# Nanobody substitutions against a GIY-YIG nuclease family protein

The target was a GIY-YIG nuclease family protein from Alphaproteobacteria.

Target sequence: MNTIDRKAAISAYKERKAPTGIYLIRFAPTGQAWVGRAGDLDKIQNRIWFTLQHGSHVNKSLQAAWNSNRAEDFALERLEEIDKELTGYLRDRTLKDRLIHWAFELGAETV

Starting nanobody, numbered sequentially along the chain: QWQLVESGGGLVQAGGSLRLSCTASGFTSSIYAGGWYRQTAGNEREWVAFIGSGDETYYADSVKGRFTISRDNAKNTVYLQMNSLKPEDTAVYYCAATDPDDPRGNIYWGQGTPVTVSS

A model of the two together, with the target as the first chain:
């Protein structure tokens, strides 16, 4: 396998392994919930927790809840992984559609 | 900002029907996705029905087979047809909708329309 073929295989493998989809953040004491979408559900919690710890999350209600409460009272859950064969416009549209669906079903704010 | 206005609520006998309407006004954008919630005094809002951007529909178990959500994009309106109504359907019904141009999928809410189902 030449270098170009190996790089393409590694890149395709990483993209296929990244679970793309919808996550839920729940504040356990009240049940308040937020839903978001991620390109990599395996990595999204660390990214969000880091952002919240630095006071820089763009969703004001989530940041305010985090600032006034213990981090241990927040949990992240995976709601749905989308079909990994989806790419481009169809992937982005599907993510938006599923995000909105979960926000409605759970009464959650989008992030 | 979007304004959502519900109409069609009222008093109805058990077993009867009502059709709720929810019209987006103040903007030119179509409703991307829409839904209905209901709330009784002292309780949290309960999701009732959802219609997605591709017209796929979903219902809470308590209303399946009795309620139908639909929309008319030319009128920028979402409907909830409520059949075989029961006293436990008594609530204030809220319309919710999303804007196609909002990348975060923020949900906008109406003011609510009361529905009373008498036994």
């Amino acid at each position: 396998m030449n270098t170009i073929d190996r790089k393409a295989a590694i890149s395709a493998y990483k993209e296929r392994k990244a679970p793309t989809g919808i996550y839920l953040i729940r504040f356990a004491p009240t049940g308040q919930a937020w839903v978001g979408r991620a390109g990599d559900l395996d990595k999204i919690q660390n990214r969000i927790w880091f952002t919240l710890q630095h006071g820089s999350h763009v969703n004001k209600s989530l940041q305010a809840a985090w600032n006034s409460n213990r981090a241990e009272d927040f949990a992240l859950e995976r709601l749905e992984e989308i079909d990994k064969e989806l790419t481009g416009y169809l992937r982005d549209r599907t993510l938006k559609d599923r995000l909105i669906h979960w926000a409605f079903e759970l009464g959650a704010e989008t992030v | 900002q979007w304004q959502l206005v519900e109409s069609g609520g009222g008093l109805v006998q058990a077993g009867g029907s009502l059709r709720l309407s929810c019209t987006a006004s103040g903007f030119t954008s179509s409703i991307y996705a829409g839904g209905w919630y209901r709330q009784t005094a002292g309780n949290e809002r309960e999701w009732v029905a959802f219609i997605g951007s591709g017209d796929e529909t979903y219902y809470a178990d308590s209303v399946k087979g009795r309620f139908t959500i639909s929309r008319d994009n030319a009128k920028n309106t979402v409907y909830l047809q409520m059949n075989s109504l029961k006293p436990e359907d008594t609530a204030v019904y809220y319309c919710a909708a999303t804007d196609p141009d909002d990348p975060r999928g923020n949900i906008y809410w109406g003011q609510g329309t009361p529905v009373t189902v008498s036994s």

All structures and effects on binding described here were computed, and none was measured.

## CDR1 beside target F104

The binder substitution G35A was disfavored by the calculation relative to the starting design, which remained the running best. G35 had only grazed target F104, and with alanine there the nanobody could not be placed with confidence. The site may lack room for even a methyl group.

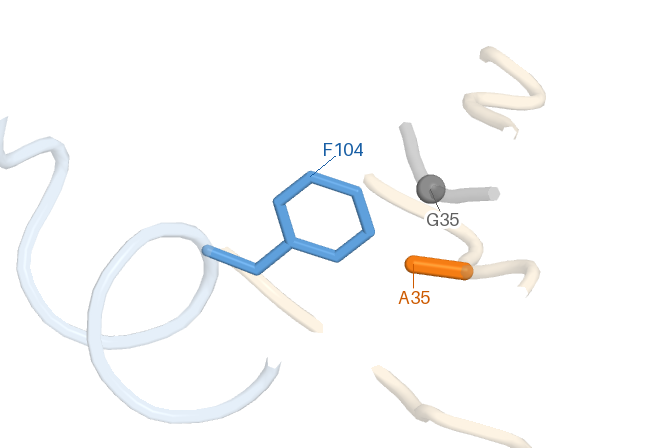
G35A is shown near target F104, with the old side chain in gray, the new one in orange and the target in blue. Each close-up shows one of several predicted models, with close polar atoms joined by dashes; the text counts only contacts that most of the models share.

## CDR3 near target R37, I100 and T110

G105A was computed to be favorable and became the running best. The glycine had lightly brushed target I100 and T110, whereas alanine rested against I100. Its methyl group probably added a little hydrophobic contact with the target helix and may also have steadied the loop.

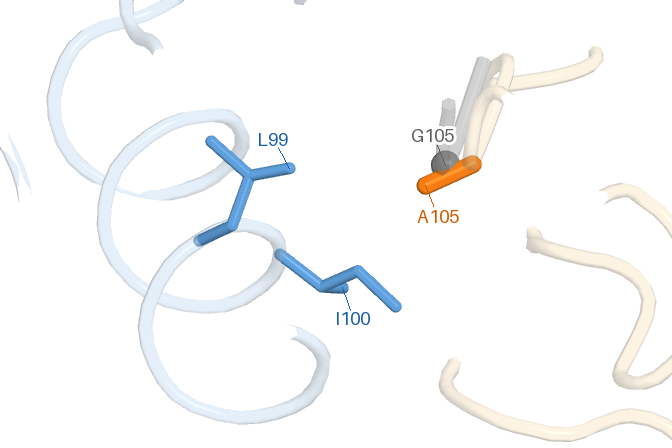
G105A is shown with target L99 and I100.

P103V+N106R was favored by the calculation, and both substitutions were carried forward. Binder position 103 kept its backbone hydrogen bond to target R37, and position 106 stayed at the fringe of target T110. These unchanged contacts did not explain the gain.

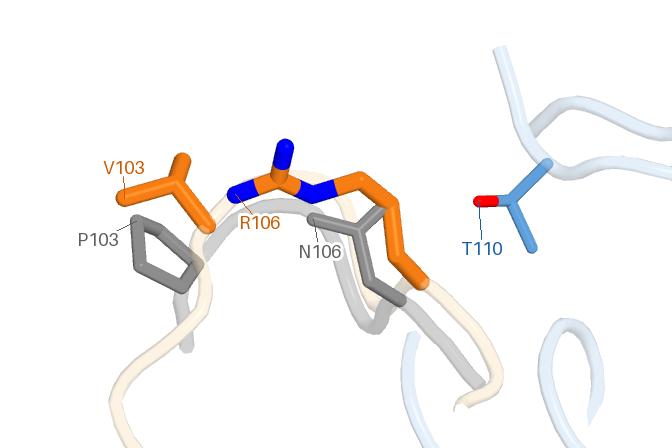
P103V+N106R is shown with target T110.

## The CDRs along the target helix

The calculation strongly disfavored T98I+P100A, and the pair was dropped. Isoleucine lay against target I100 and F104, as threonine had. Binder position 100 lost its backbone hydrogen bond to target K96, although binder S53 gained a hydrogen bond to target R93. The larger side chain or the loss of the rigid proline may have shifted CDR3.

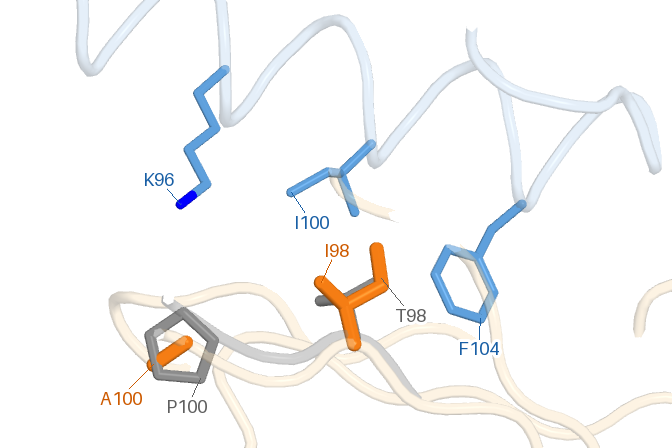
T98I+P100A is shown with target K96, I100 and F104.

At the same positions, T98V+P100E was computed to be favorable and became the running best. Valine kept the contacts with target I100 and F104, and glutamate preserved the backbone hydrogen bond to target K96, so that bond did not require proline. Valine is about the size of threonine but lacks its hydroxyl, which plausibly suited these nonpolar neighbors. Glutamate may have complemented the lysine's charge, though no salt bridge appeared. Neither substitution was tested alone.

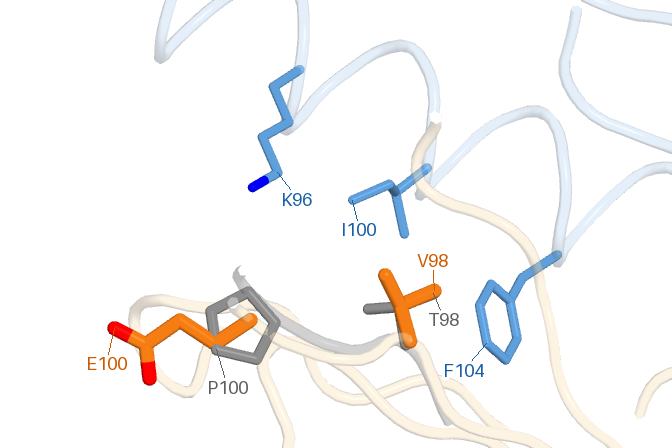
T98V+P100E is shown with target K96, I100 and F104.

Y58S+V98W was computed to be strongly unfavorable and was not kept. In CDR2, Y58 had leaned on target H101, while serine found no lasting partner. Tryptophan still contacted target I100 and F104. The cost could have come from the missing tyrosine ring, from crowding at binder position 98, or from both.

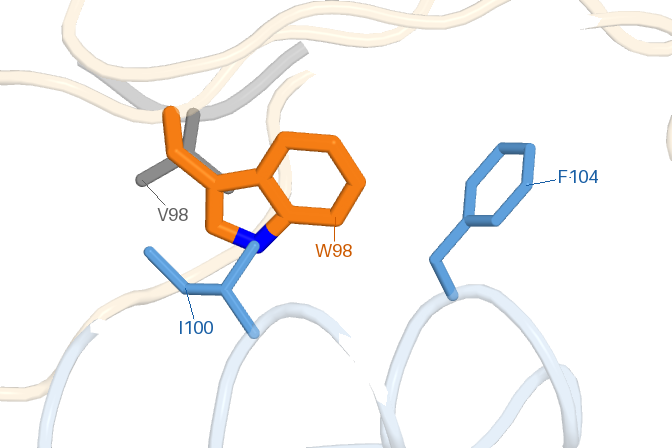
V98W is shown with target I100 and F104.

Y32D, in CDR1, was heavily disfavored by the calculation and was discarded. The tyrosine had lain across target K96, D97 and I100 and formed a hydrogen bond with D97. Aspartate made a salt bridge with K96 but also put its negative charge near D97. Elsewhere, binder D102 gained a backbone hydrogen bond to target K96 and binder A105 came against that lysine, while framework W47 lost contact with target F104 and E105. The new interactions apparently could not offset the lost packing and the charge repulsion.

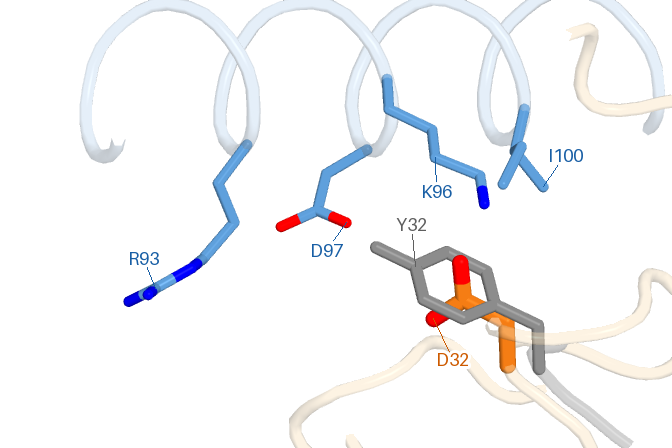
Y32D is shown with target R93, K96, D97 and I100.

## CDR3 around target R37, F104 and T110

A105H was computed to be roughly neutral, so alanine stayed in the running best. A105 had contacted target I100 and made a backbone hydrogen bond to target T110. Histidine lay against target K96 and I100 and hydrogen-bonded to target R37, but the T110 bond disappeared, as did the bond from binder V103 to R37. The site thus accepted a larger residue, with gains and losses that seemed to cancel.

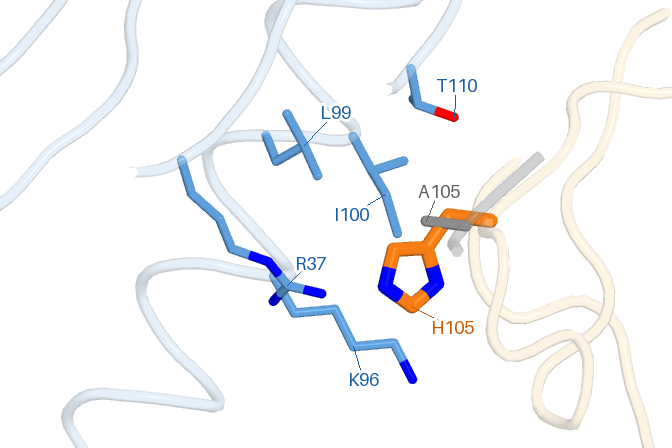
A105H is shown with target R37, K96, L99, I100 and T110.

The calculation disfavored A97F, which was not retained. Phenylalanine, like alanine, only skimmed target F104, and framework Y37 picked up a contact with target G107. The contacts gave no clear reason for the decline, though the ring may have fitted poorly within the nanobody.

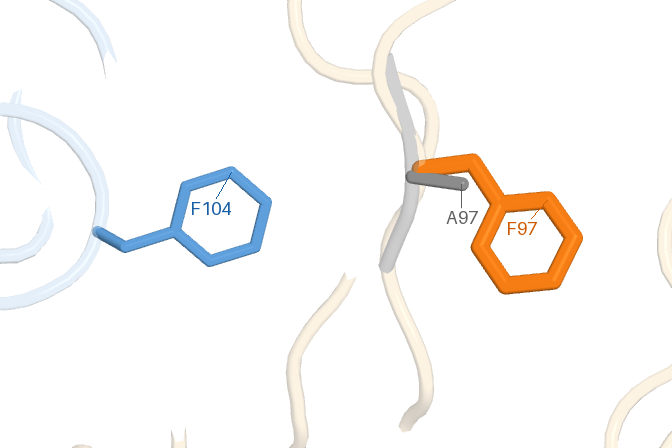
A97F is shown with target F104.

R106S was computed to be unfavorable, and arginine was kept. Both residues made only marginal contact with target T110. This variant isolated a preference for arginine over serine, but no direct interaction accounted for it.

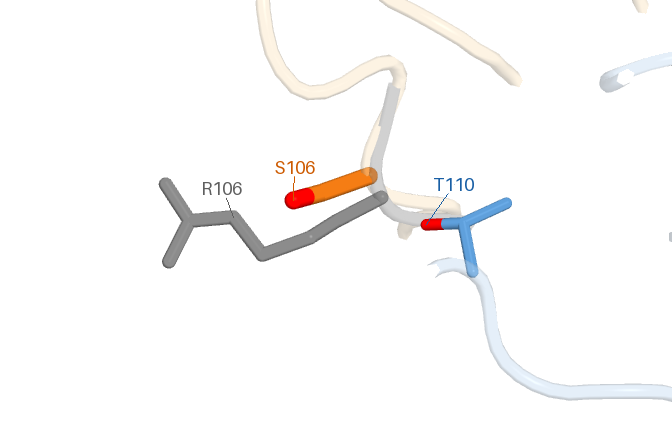
R106S is shown with target T110.

## The binder surface facing target K96, I100 and F104

G34Y+A97I was strongly disfavored by the calculation, leaving the running best unchanged. Both small residues had sat at the edge of target F104, and the variant gave no reliable model of the complex. Added bulk at the bases of CDR1 and CDR3 may have disturbed the surface that received this ring.

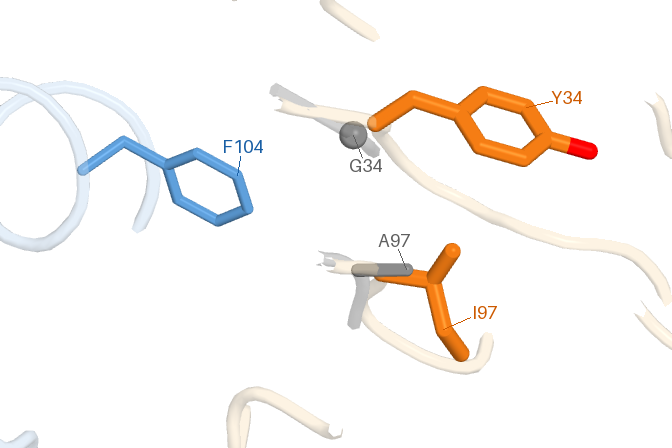
G34Y+A97I is shown with target F104.

F50T+V98F was computed to be highly unfavorable and was set aside. F50 in CDR2 had spanned target I100, H101 and F104, and binder V98 had shared the contacts with I100 and F104. After the change, the nanobody's position was uncertain. A new ring at position 98 apparently could not replace the one removed from position 50, and it may have caused crowding of its own.

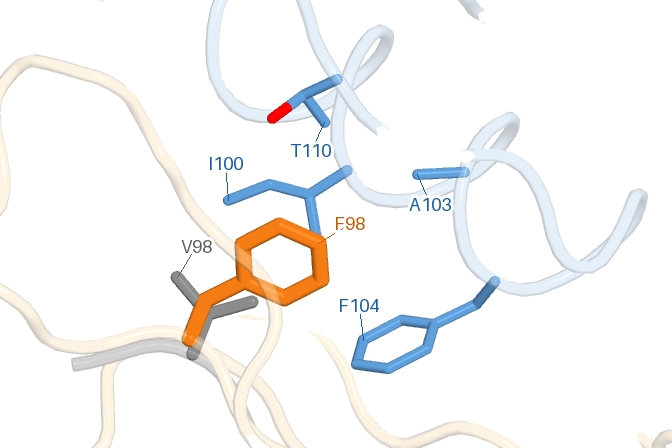
V98F is shown with target I100, A103, F104 and T110.

The calculation heavily disfavored Y32D+D102Y, and neither substitution was kept. Binder Y32 had engaged target K96, D97 and I100, whereas binder D102 had hardly reached K96. No dependable binding geometry emerged. Since Y32D alone had already been very costly, the result showed only that tyrosine at position 102 did not rescue it.

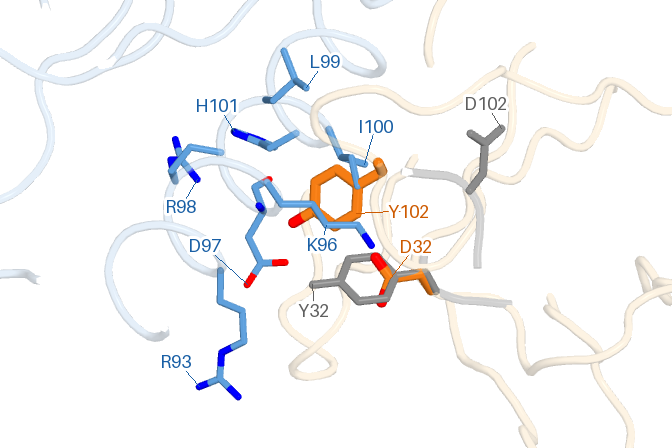
Y32D+D102Y is laid onto the earlier design's pose, with target residues including R93, K96, D97 and I100.

Y32H+A96E was computed to be strongly unfavorable and was dropped. It replaced both the tyrosine bonded to target D97 and the CDR3 alanine that sat against target F104, and the complex could no longer be modelled confidently. A charged glutamate would probably be costly to bury against that ring, and histidine may have covered the helix less well than tyrosine. The two effects could not be separated.

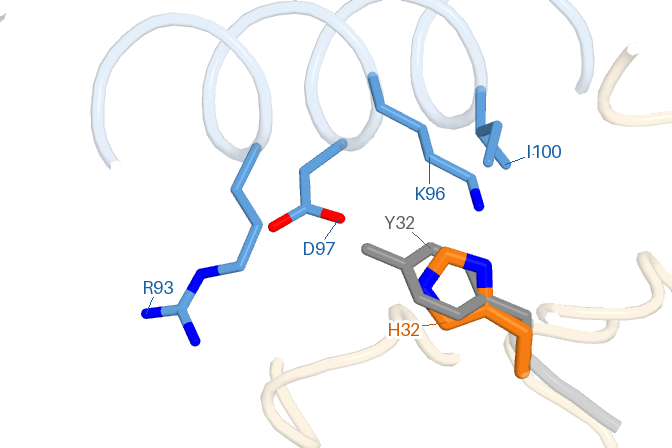
Y32H is laid onto the earlier design's pose, with target R93, K96, D97 and I100.

## The CDR3 loop and neighboring CDR1

D99S+V103E was favored by the calculation and became the running best. Binder position 99 had no persistent target contact before or after, and position 103 kept its backbone hydrogen bond to target R37. Moving a negative charge toward that arginine may have helped, but the contacts themselves did not explain the gain.

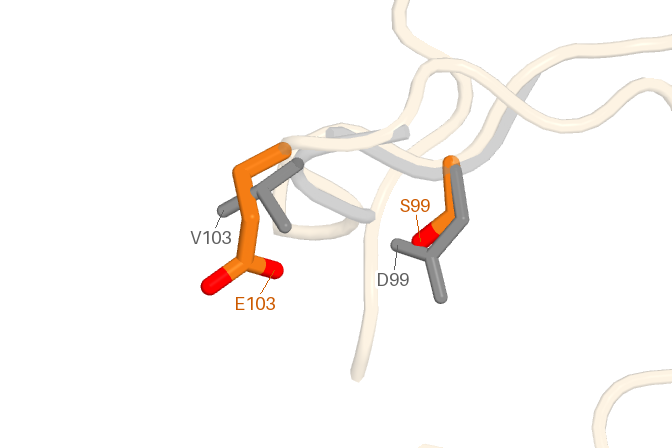
D99S+V103E is shown, with no target residue close enough to be drawn.

A33D+A96P was computed to be highly unfavorable and was not carried forward. Binder A33 had faintly touched target I100 and F104, and binder A96 had rested on F104. The variant had no well-defined placement. Aspartate brought charge toward a nonpolar patch and proline could have distorted the backbone at the base of CDR3, so either might have been responsible.

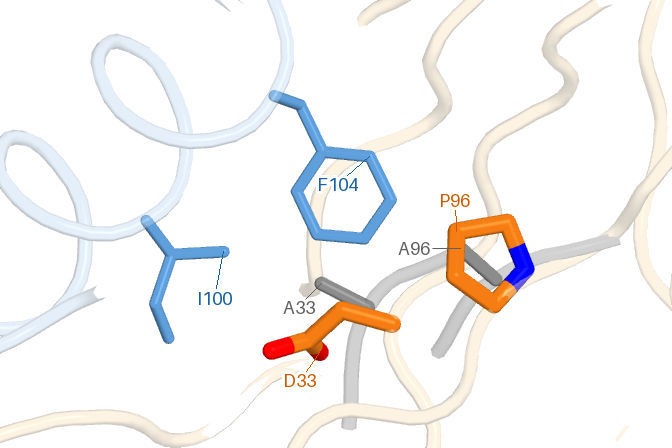
A33D+A96P is laid onto the earlier design's pose, with target I100 and F104.

D102Q+A105D was strongly disfavored by the calculation, and the running best stood. Binder D102 had only grazed target K96, while A105 had contacted target I100 and bonded through its backbone to target T110. The new complex could not be predicted reliably. Since both alanine and histidine had been accepted at position 105, a negative charge beside I100 seemed a likelier problem than size, although D102Q may have contributed.

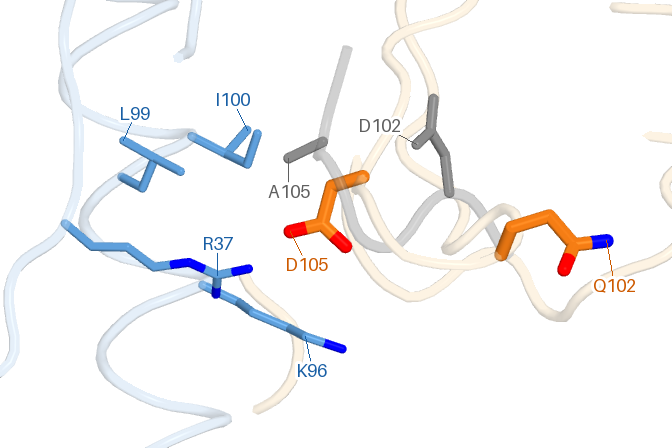
D102Q+A105D is shown with target R37, K96, L99 and I100.

## The interface as a whole

The best design overall carried T98V+D99S+P100E+P103E+G105A+N106R. It was computed to be far more favorable than the starting nanobody, and its interface was predicted with confidence.

Final sequence: QWQLVESGGGLVQAGGSLRLSCTASGFTSSIYAGGWYRQTAGNEREWVAFIGSGDETYYADSVKGRFTISRDNAKNTVYLQMNSLKPEDTAVYYCAAVSEDDERARIYWGQGTPVTVSS

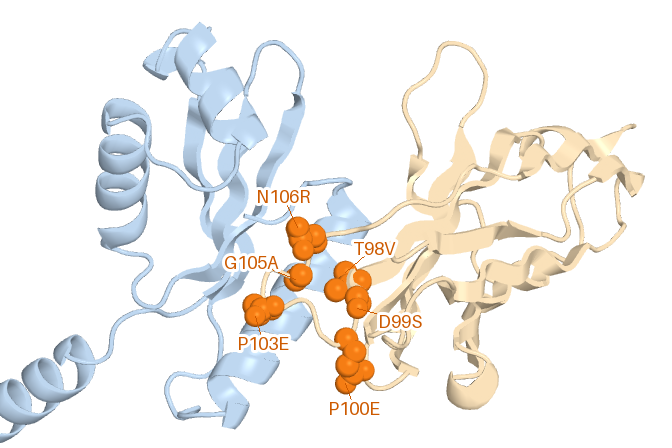
The final complex is shown with the target in pale blue, the binder in pale orange and the side chains that differ from the start as orange spheres.

The predictions favored a nonpolar surface around target I100 and F104. Binder Y37, W47, F50, A96, V98 and I107 surrounded F104, while binder Y32, F50, V98 and A105 covered I100, and binder Y58 lay against target H101. Hydrogen bonds flanked this core: binder Y32 and S53 bonded to target R93 and D97, and the backbone of binder positions 103 to 105 bonded to target R37 and T110.

Single substitutions supported tyrosine over aspartate at binder position 32, glycine at 35, alanine at 97, alanine or histidine at 105, and arginine over serine at 106. Paired substitutions suggested, less firmly, keeping aromatic rings at 50 and 58, small residues at 33, 34 and 96, a compact valine at 98, serine at 99 and glutamates at 100 and 103. The predictions argued against stripping aromatic side chains from the interface, adding bulk at the bases of CDR1 and CDR3, and placing negative charge beside target D97, I100 or F104.